# Nanobody substitutions against a DUF1871 domain-containing protein

A tyrosine marked the binding site on this DUF1871 domain-containing protein from Bacteroidota, set in a largely helical surface rich in aspartate and glutamate. The binder was a nanobody (VHH), numbered here sequentially along its chain, as is the target. All structures and outcomes were computed, and no affinity was measured.

Target sequence: MNEELIEKVKQILTEWNPLGDYASEVEDLNNYETEAIDILFYLNKKSSVERINKVMVEIVSDAFGLLDDFEDTLQYAEKIKKSLNE

Starting nanobody: QVQLVESGGGSVQAGGSLRLSCAASGTTSGIRTVGWFRQAPGKEREGVAALFIRFGSTYYADSVKGRFTVSLDNAKNTVYLQMNSLKPEDTALYYCAARVLVPVSPDLERTIEYWGQGTQVTVSA

Predicted complex (target, then binder):
Amino acid sequence: MNEELIEKVKQILTEWNPLGDYASEVEDLNNYETEAIDILFYLNKKSSVERINKVMVEIVSDAFGLLDDFEDTLQYAEKIKKSLNE
Amino acid sequence: QVQLVESGGGSVQAGGSLRLSCAASGTTSGIRTVGWFRQAPGKEREGVAALFIRFGSTYYADSVKGRFTVSLDNAKNTVYLQMNSLKPEDTALYYCAARVLVPVSPDLERTIEYWGQGTQVTVSA
């Protein structure tokens, strides 16, 4: 797994902030590192933005038992797509 | 508190089929994702297939797409990997892993990961 790519996705997930106020209650969140690694596991350079968005939302929703009714997530999936191609 | 036991591995000739099982026991109601992974000698572990139980979504590595199918038997708490048209390149130790939702505070849950010990698949030319 590419450490530089992992760090980029961690920054994108932190910017998205899916946990909101609850983020500070997760002792070892480490900028969503576990979720970033898990998301990247299912992706490659050929992955569409739509697939990236679906994987990202499903993994984060399941990671924290959240509902999957997030808004404006596509912009973060686009950033992940860009990172995959750098 | 989830235990995963893989079974169904073995030796088969190229073109053959095997069905792997990943039986879950313990506190299984929190299982959210079950994935199949494999590792060949000298290679990194790679994802093979995943089932996102709540969403019903399935994902496959490009190298196995169309040949492998992941499925769930809720009554038995068992996830299967049906492997068809096997190739020597599929030879590996196959693992299942589960992400299981657990409480981490009164208002927050998080998944943690459990792994099985693996089952060997060997495909001869």
């Amino acid at each position: 797994m590419n450490e530089e790519l992992i760090e980029k996705v961690k920054q994108i997930l932190t910017e998205w902030n899916p946990l909101g106020d609850y983020a500070s209650e997760v002792e070892d969140l480490n900028n969503y590192e576990t979720e970033a690694i898990d998301i990247l596991f299912y992706l490659n350079k050929k992955s569409s933005v739509e697939r990236i968005n679906k994987v990202m939302v499903e993994i984060v929703s399941d990671a924290f038992g959240l509902l999957d009714d997030f808004e404006d997530t596509l912009q973060y999936a686009e950033k992940i797509k860009k990172s995959l191609n750098e | 508190q989830v235990q995963l036991v893989e079974s169904g591995g073995g030796s088969v000739q190229a073109g053959g089929s095997l069905r792997l099982s990943c039986a879950a026991s313990g506190t299984t109601s929190g299982i959210r994702t079950v994935g199949w992974f494999r590792q060949a000698p000298g290679k990194e572990r790679e994802g093979v297939a995943a089932l996102f139980i709540r969403f019903g979504s399935t994902y496959y590595a490009d190298s196995v797409k169309g040949r492998f199918t992941v499925s769930l038997d809720n009554a038995k708490n068992t996830v299967y990997l049906q492997m068809n048209s096997l190739k020597p390149e599929d030879t590996a130790l196959y693992y299942c892993a589960a992400r299981v939702l657990v409480p981490v505070s009164p208002d927050l849950e998080r998944t943690i990961e459990y792994w099985g010990q693996g089952t060997q698949v060997t495909v001869s030319a």

Each candidate was made from, and compared with, the best design at that point, called the parent.

## L108T/E109R

In the binder's CDR3, L108 lay against target E25 and V26, while E109 only grazed target A63 and F64. This variant's predicted affinity was far lower than the parent's. No reliable bound arrangement emerged, and neither substitution could be blamed individually. The starting design remained the parent.

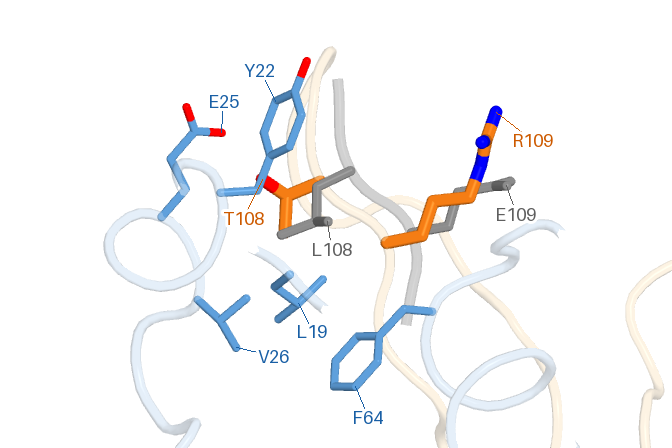
L108T/E109R laid onto the parent's pose near target Y22, E25, V26 and F64, with old side chains gray, new ones orange and target residues blue. In every panel, a dashed line is a polar contact in that particular model; some don't hold up in repeat predictions, and the text doesn't count them.

## T33R/L108T

The binder's T33, in CDR1, had only marginal contact with target Y42 and D62, and L108 rested on target E25 and V26. With T33R/L108T, the modelled association improved, and this candidate became the parent.

R33 formed a salt bridge with target D38 and both packed against and hydrogen-bonded to Y42, whereas T108 only brushed the leucine's former partners. Elsewhere, binder R54 gained a hydrogen bond to target S61, and binder D107 sat close to the like-charged target E25. Arginine's reach into an acidic patch plausibly helped, although neither substitution was tested alone.

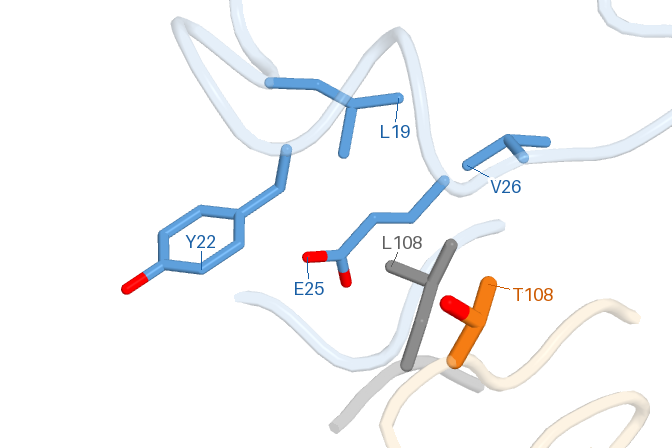
L108T beside target L19, Y22, E25 and V26.

## R33K/S105N

The binder's R33 engaged target D38 and Y42, while S105 in CDR3 had no consistent partner. The short version for R33K/S105N was much worse predicted binding, with no dependable pose. Lysine keeps the charge but lacks arginine's flat, multiply hydrogen-bonding tip. That may have mattered, though S105N could also have contributed.

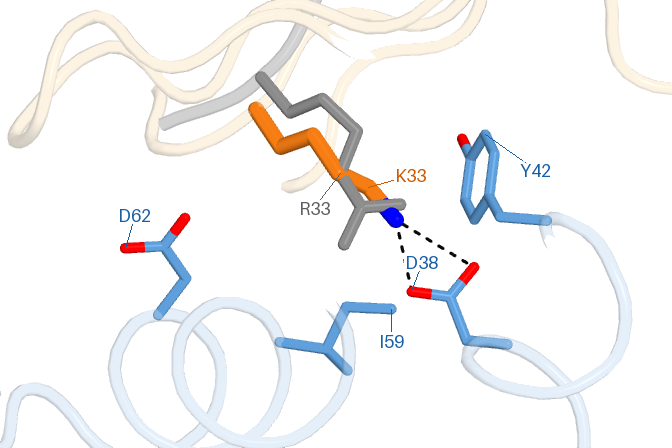
R33K with target D38, Y42, I59 and D62.

## E109R

The binder's E109 skimmed target A63, F64 and G65. The E109R mutant was expected to bind less tightly than the parent and was set aside.

R109 made only glancing contact with target Y22, A63 and F64, and binder R33 lost its packing on target Y42. The arginine found no acidic partner, suggesting that positive charge was not useful merely because the target was acidic. This substitution may also have contributed to the predicted loss with L108T/E109R.

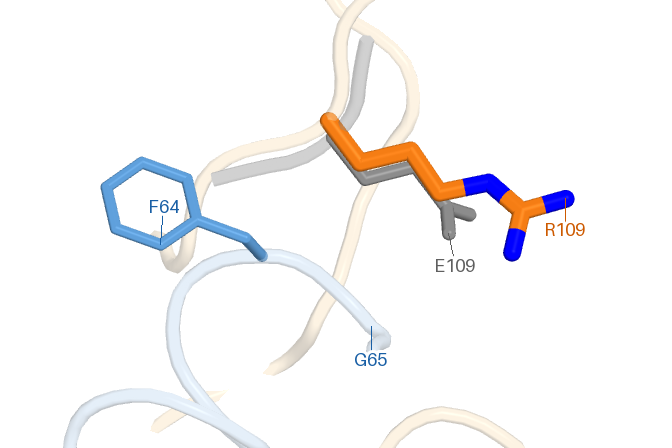
E109R near target F64 and G65.

## R33Q

The binder's R33 paired with target D38 and leaned on Y42, to which it also hydrogen-bonded. On its own, R33Q pushed predicted binding sharply downward, and the complex could not be modelled with confidence. Glutamine can donate hydrogen bonds but is shorter and uncharged. Together with the lysine candidate, this suggested that the position favored arginine's combination of reach, charge and shape.

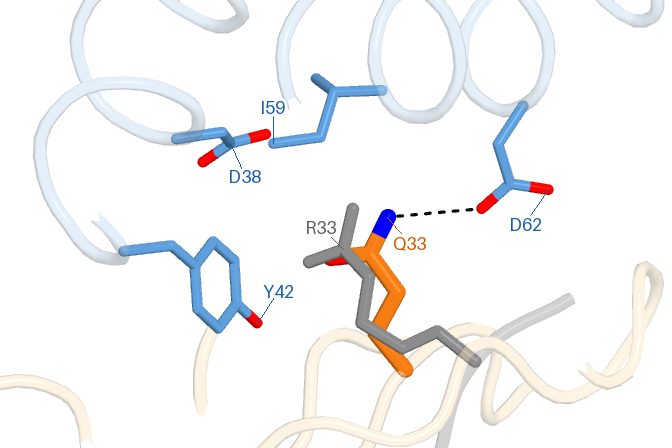
R33Q with target D38, Y42, I59 and D62.

## F55I

In CDR2, the binder's F55 packed against target E58, D62 and D68. Predicted affinity for the F55I variant fell far below the parent's, and no credible pose was found. Acidic side chains have nonpolar stems, which a flat ring may have covered better than the smaller, beta-branched isoleucine could.

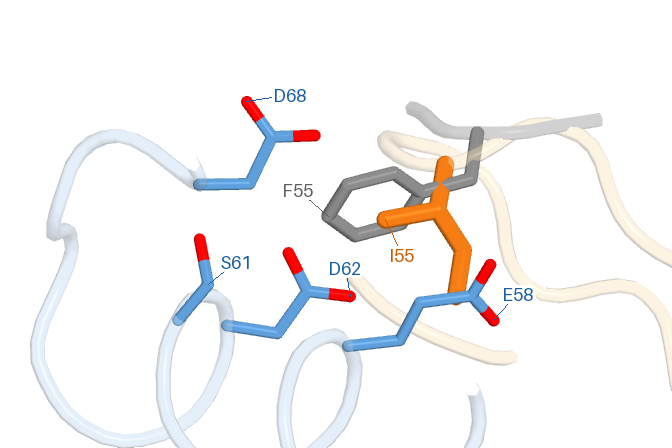
F55I laid onto the parent's pose beside target E58, S61, D62 and D68.

## R110V

The binder's R110, in CDR3, lay against target V26 and F64 and formed a salt bridge with E35. With R110V, the computed association deteriorated severely, leaving the binder's placement uncertain. Valine offers nonpolar surface but neither the length nor the charge to reach E35. Arginine probably suited this spot by serving hydrophobic and acidic neighbors at once.

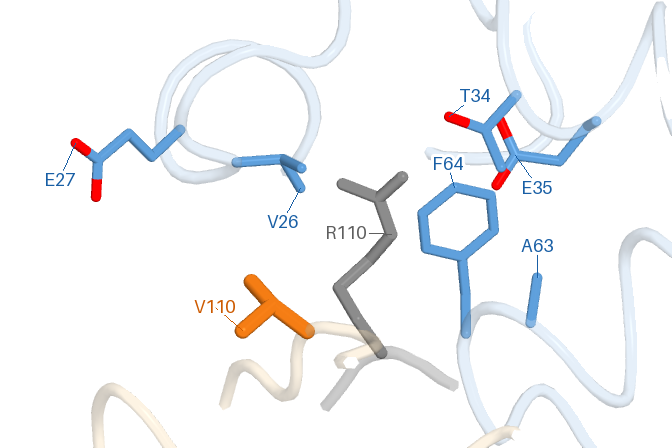
R110V among target V26, E35, A63 and F64.

## F55Y/R110Y

Binder F55 covered target E58, D62 and D68, and binder R110 spanned target V26, F64 and E35. For F55Y/R110Y, the prediction came down to far weaker binding, without a trustworthy pose. Tyrosine at 110 could not preserve the salt bridge, while at 55 it added a hydroxyl that might have crowded the ring's neighbors. Either could have been responsible.

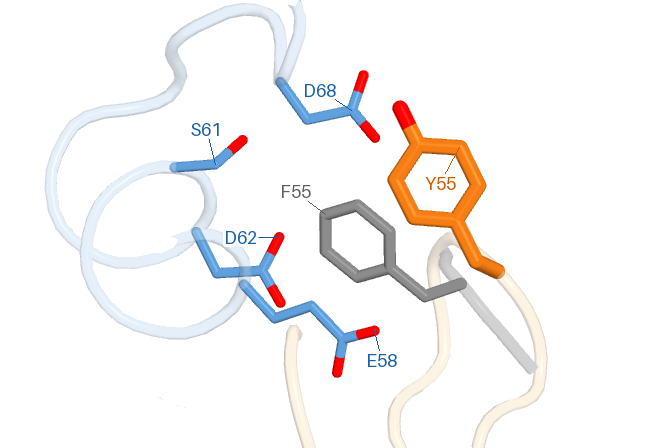
F55Y laid onto the parent's pose near target E58, S61, D62 and D68.

## T111Y

The binder's T111, in CDR3, nestled against target A63, and their backbones shared a hydrogen bond. The T111Y mutant was predicted to bind far less tightly than the parent. No convincing complex was obtained, but a backbone hydrogen bond requires close approach, which a bulky ring may have obstructed.

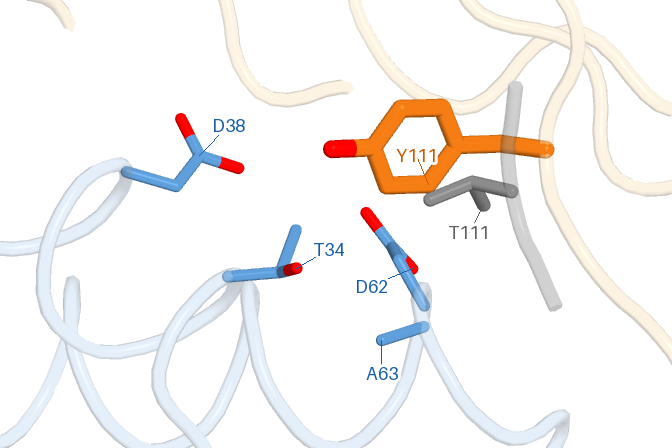
T111Y with target T34, D38, D62 and A63.

## Y59G

At the edge of CDR2, the binder's Y59 packed against target Y42, R51 and V55 and hydrogen-bonded to E58. Y59G drove modelled binding steeply downward, with no well-defined pose. Glycine removes both the ring and the hydroxyl and makes the backbone more flexible, and any of these effects could have been costly.

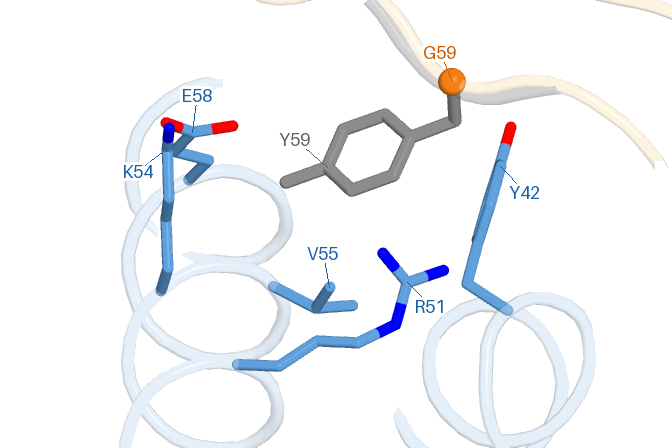
Y59G laid onto the parent's pose by target Y42, R51, V55 and E58.

## R99K

The binder's R99, in CDR3, formed a salt bridge with target D38, which also paired with binder R33. The R99K variant had higher predicted affinity and replaced the parent.

K99 made only faint contact with D38. Binder R33 also lost its packing on target Y42, as did binder F55 on target D62, so the contacts did not explain the gain. A slimmer cation might have fitted more easily beside R33, but that was conjecture.

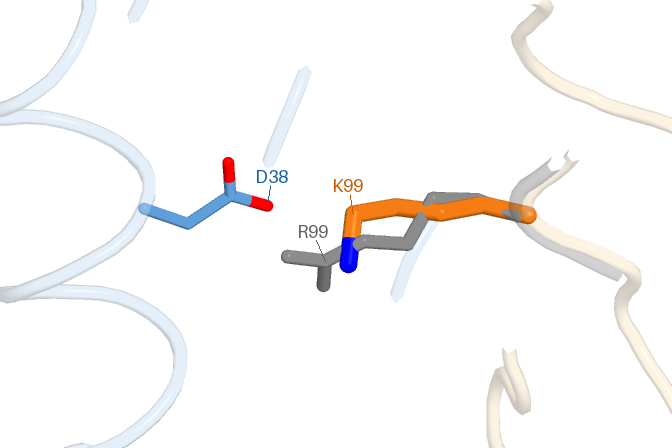
R99K next to target D38.

## F55S

In the new parent, binder F55 rested on target E58 and D68. With F55S, the predicted association weakened greatly.

S55 hydrogen-bonded to E58, and binder K99 formed a salt bridge with target D38. However, the ring's packing was gone, binder R33 lost its hydrogen bond to target Y42, and binder Y59 came away from target R51. A small polar group apparently could not substitute for broad surface coverage, even among acidic residues.

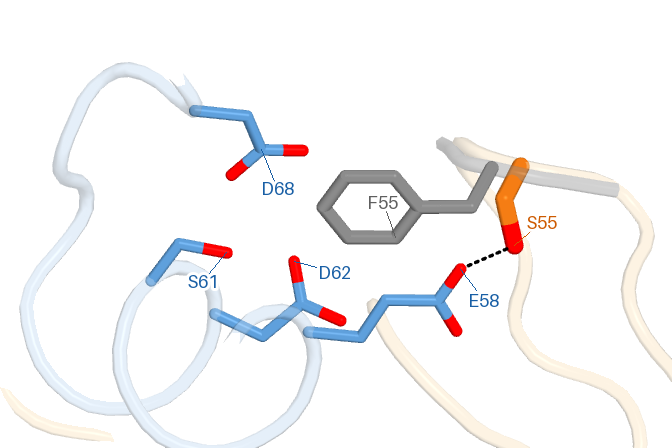
F55S with target E58, S61, D62 and D68.

## T111D

The binder's T111 was packed against target A63. In short, T111D gave much poorer predicted binding.

D111 still touched A63 but placed a negative charge near target D38. Binder K65 also came close to the like-charged target R51. Since aspartate is near threonine in size, repulsion was a likelier explanation here than the crowding suspected for tyrosine.

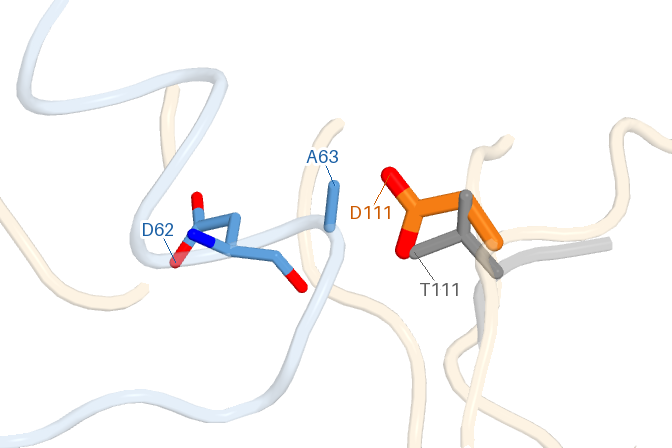
T111D beside target D62 and A63.

## F52Y/T111S

The binder's F52, in CDR2, sat against target Y42, E58 and I59, while T111 touched target A63. The F52Y/T111S mutant was expected to bind much more weakly than the parent, and its pose was unresolved. Both changes were chemically modest, adding a hydroxyl in a partly hydrophobic spot and removing a methyl group next to A63. At least one spot may have needed a close fit, but the pair did not reveal which.

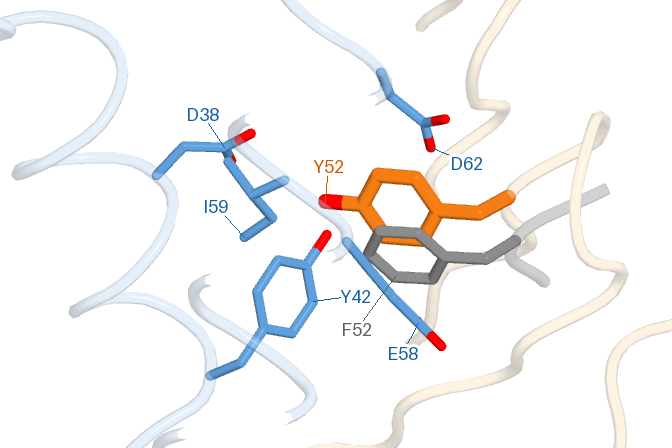
F52Y among target D38, Y42, E58, I59 and D62.

## D107N

The binder's D107, in CDR3, made a backbone hydrogen bond with target Y22. D107N moved predicted binding upward, and this candidate became the parent.

N107 packed against target Y22 and E25 and hydrogen-bonded to E25. Binder S105 also gained a hydrogen bond to E25, while binder F55 regained its contact with target D62 and binder K99 bridged to target D38. Asparagine kept aspartate's shape but exchanged its charge for a hydrogen-bond donor, probably letting the loop settle against a glutamate that had repelled it.

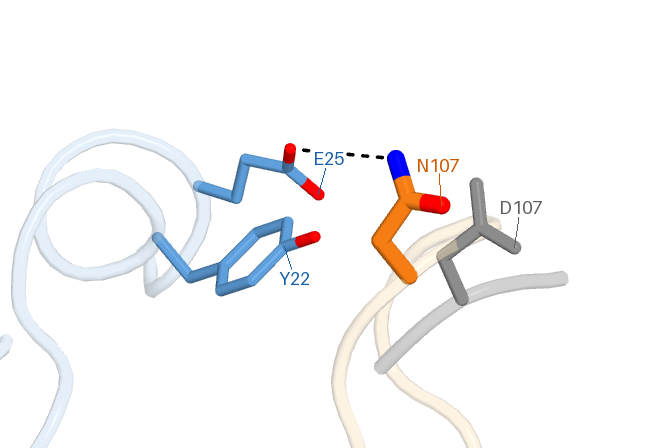
D107N with target Y22 and E25.

## F55Y/T111R

Binder F55 lay across target E58, D62 and D68, and binder T111 held target A63 through packing and a backbone hydrogen bond. The computed affinity of this variant was far below the parent's, with no reliable pose. A long arginine may have crowded the close approach to A63. Because F55Y was never tested alone, its share of the loss stayed unknown.

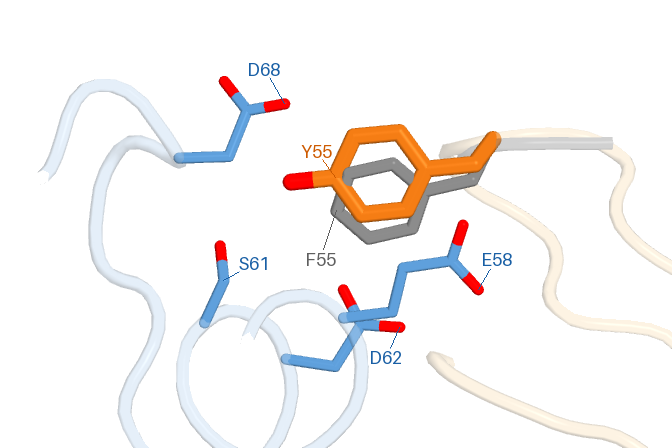
F55Y laid onto the parent's pose alongside target E58, S61, D62 and D68.

## F55L

The binder's F55 again started in contact with target E58, D62 and D68. With F55L, the modelled association deteriorated, and the parent was retained.

L55 packed only against E58. Binder R54 gained a salt bridge with target D68 but lost its hydrogen bond to the target's L66 backbone. Binder T108 gained a hydrogen bond to target E25 while leaving Y22, and binder Y59 lost its hydrogen bond to target E58. The predicted penalty was milder than for isoleucine or serine, suggesting that leucine partly mimicked the ring without matching its breadth.

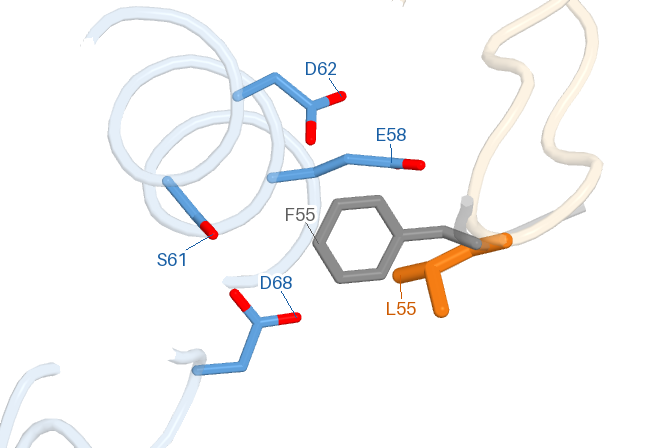
F55L with target E58, S61, D62 and D68.

## The resulting design

The best design carried T33R/R99K/D107N/L108T. It was predicted to bind far better than the starting nanobody, with a confidently modelled interface.

Final sequence: QVQLVESGGGSVQAGGSLRLSCAASGTTSGIRRVGWFRQAPGKEREGVAALFIRFGSTYYADSVKGRFTVSLDNAKNTVYLQMNSLKPEDTALYYCAAKVLVPVSPNTERTIEYWGQGTQVTVSA

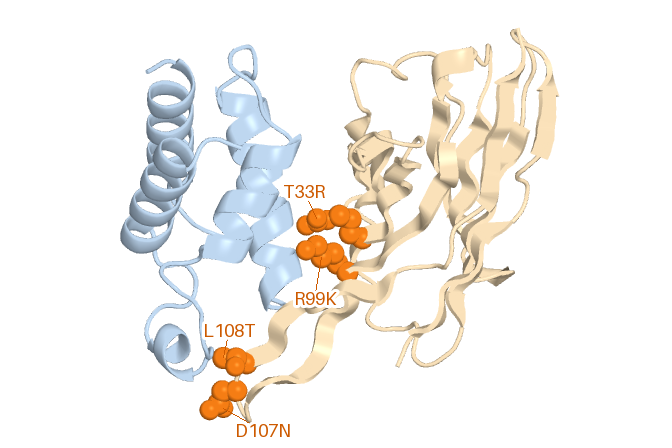
The whole final complex, with the target pale blue, the binder pale orange and side chains that differ from the start as orange spheres.

## What the target favored

The predictions favored positive charges that reached specific acidic partners. Binder R33 and K99 paired with target D38, and binder R110 paired with target E35 while covering V26 and F64. Binder R54 bridged to target D62, though it was never varied. Arginine was preferred at 33 and 110, and lysine at 99.

Aromatic residues carried much of the packing, with binder F52 and Y59 around target Y42 and binder F55 across target E58, D62 and D68. No replacement tried at 55 matched phenylalanine in the predictions. Binder F37 on target F41 and binder L101 on target F64 and G65 added nonpolar contacts that went untested.

Compact, neutral side chains suited the close approaches in CDR3, with asparagine at 107 donating a hydrogen bond to target E25 and threonine at 111 fitting against target A63. T108 was retained without evidence of its own benefit. The predictions argued against negative charge at 107 or 111, bulk at 111, an unpartnered arginine at 109, and giving up the rings at 55 and 59.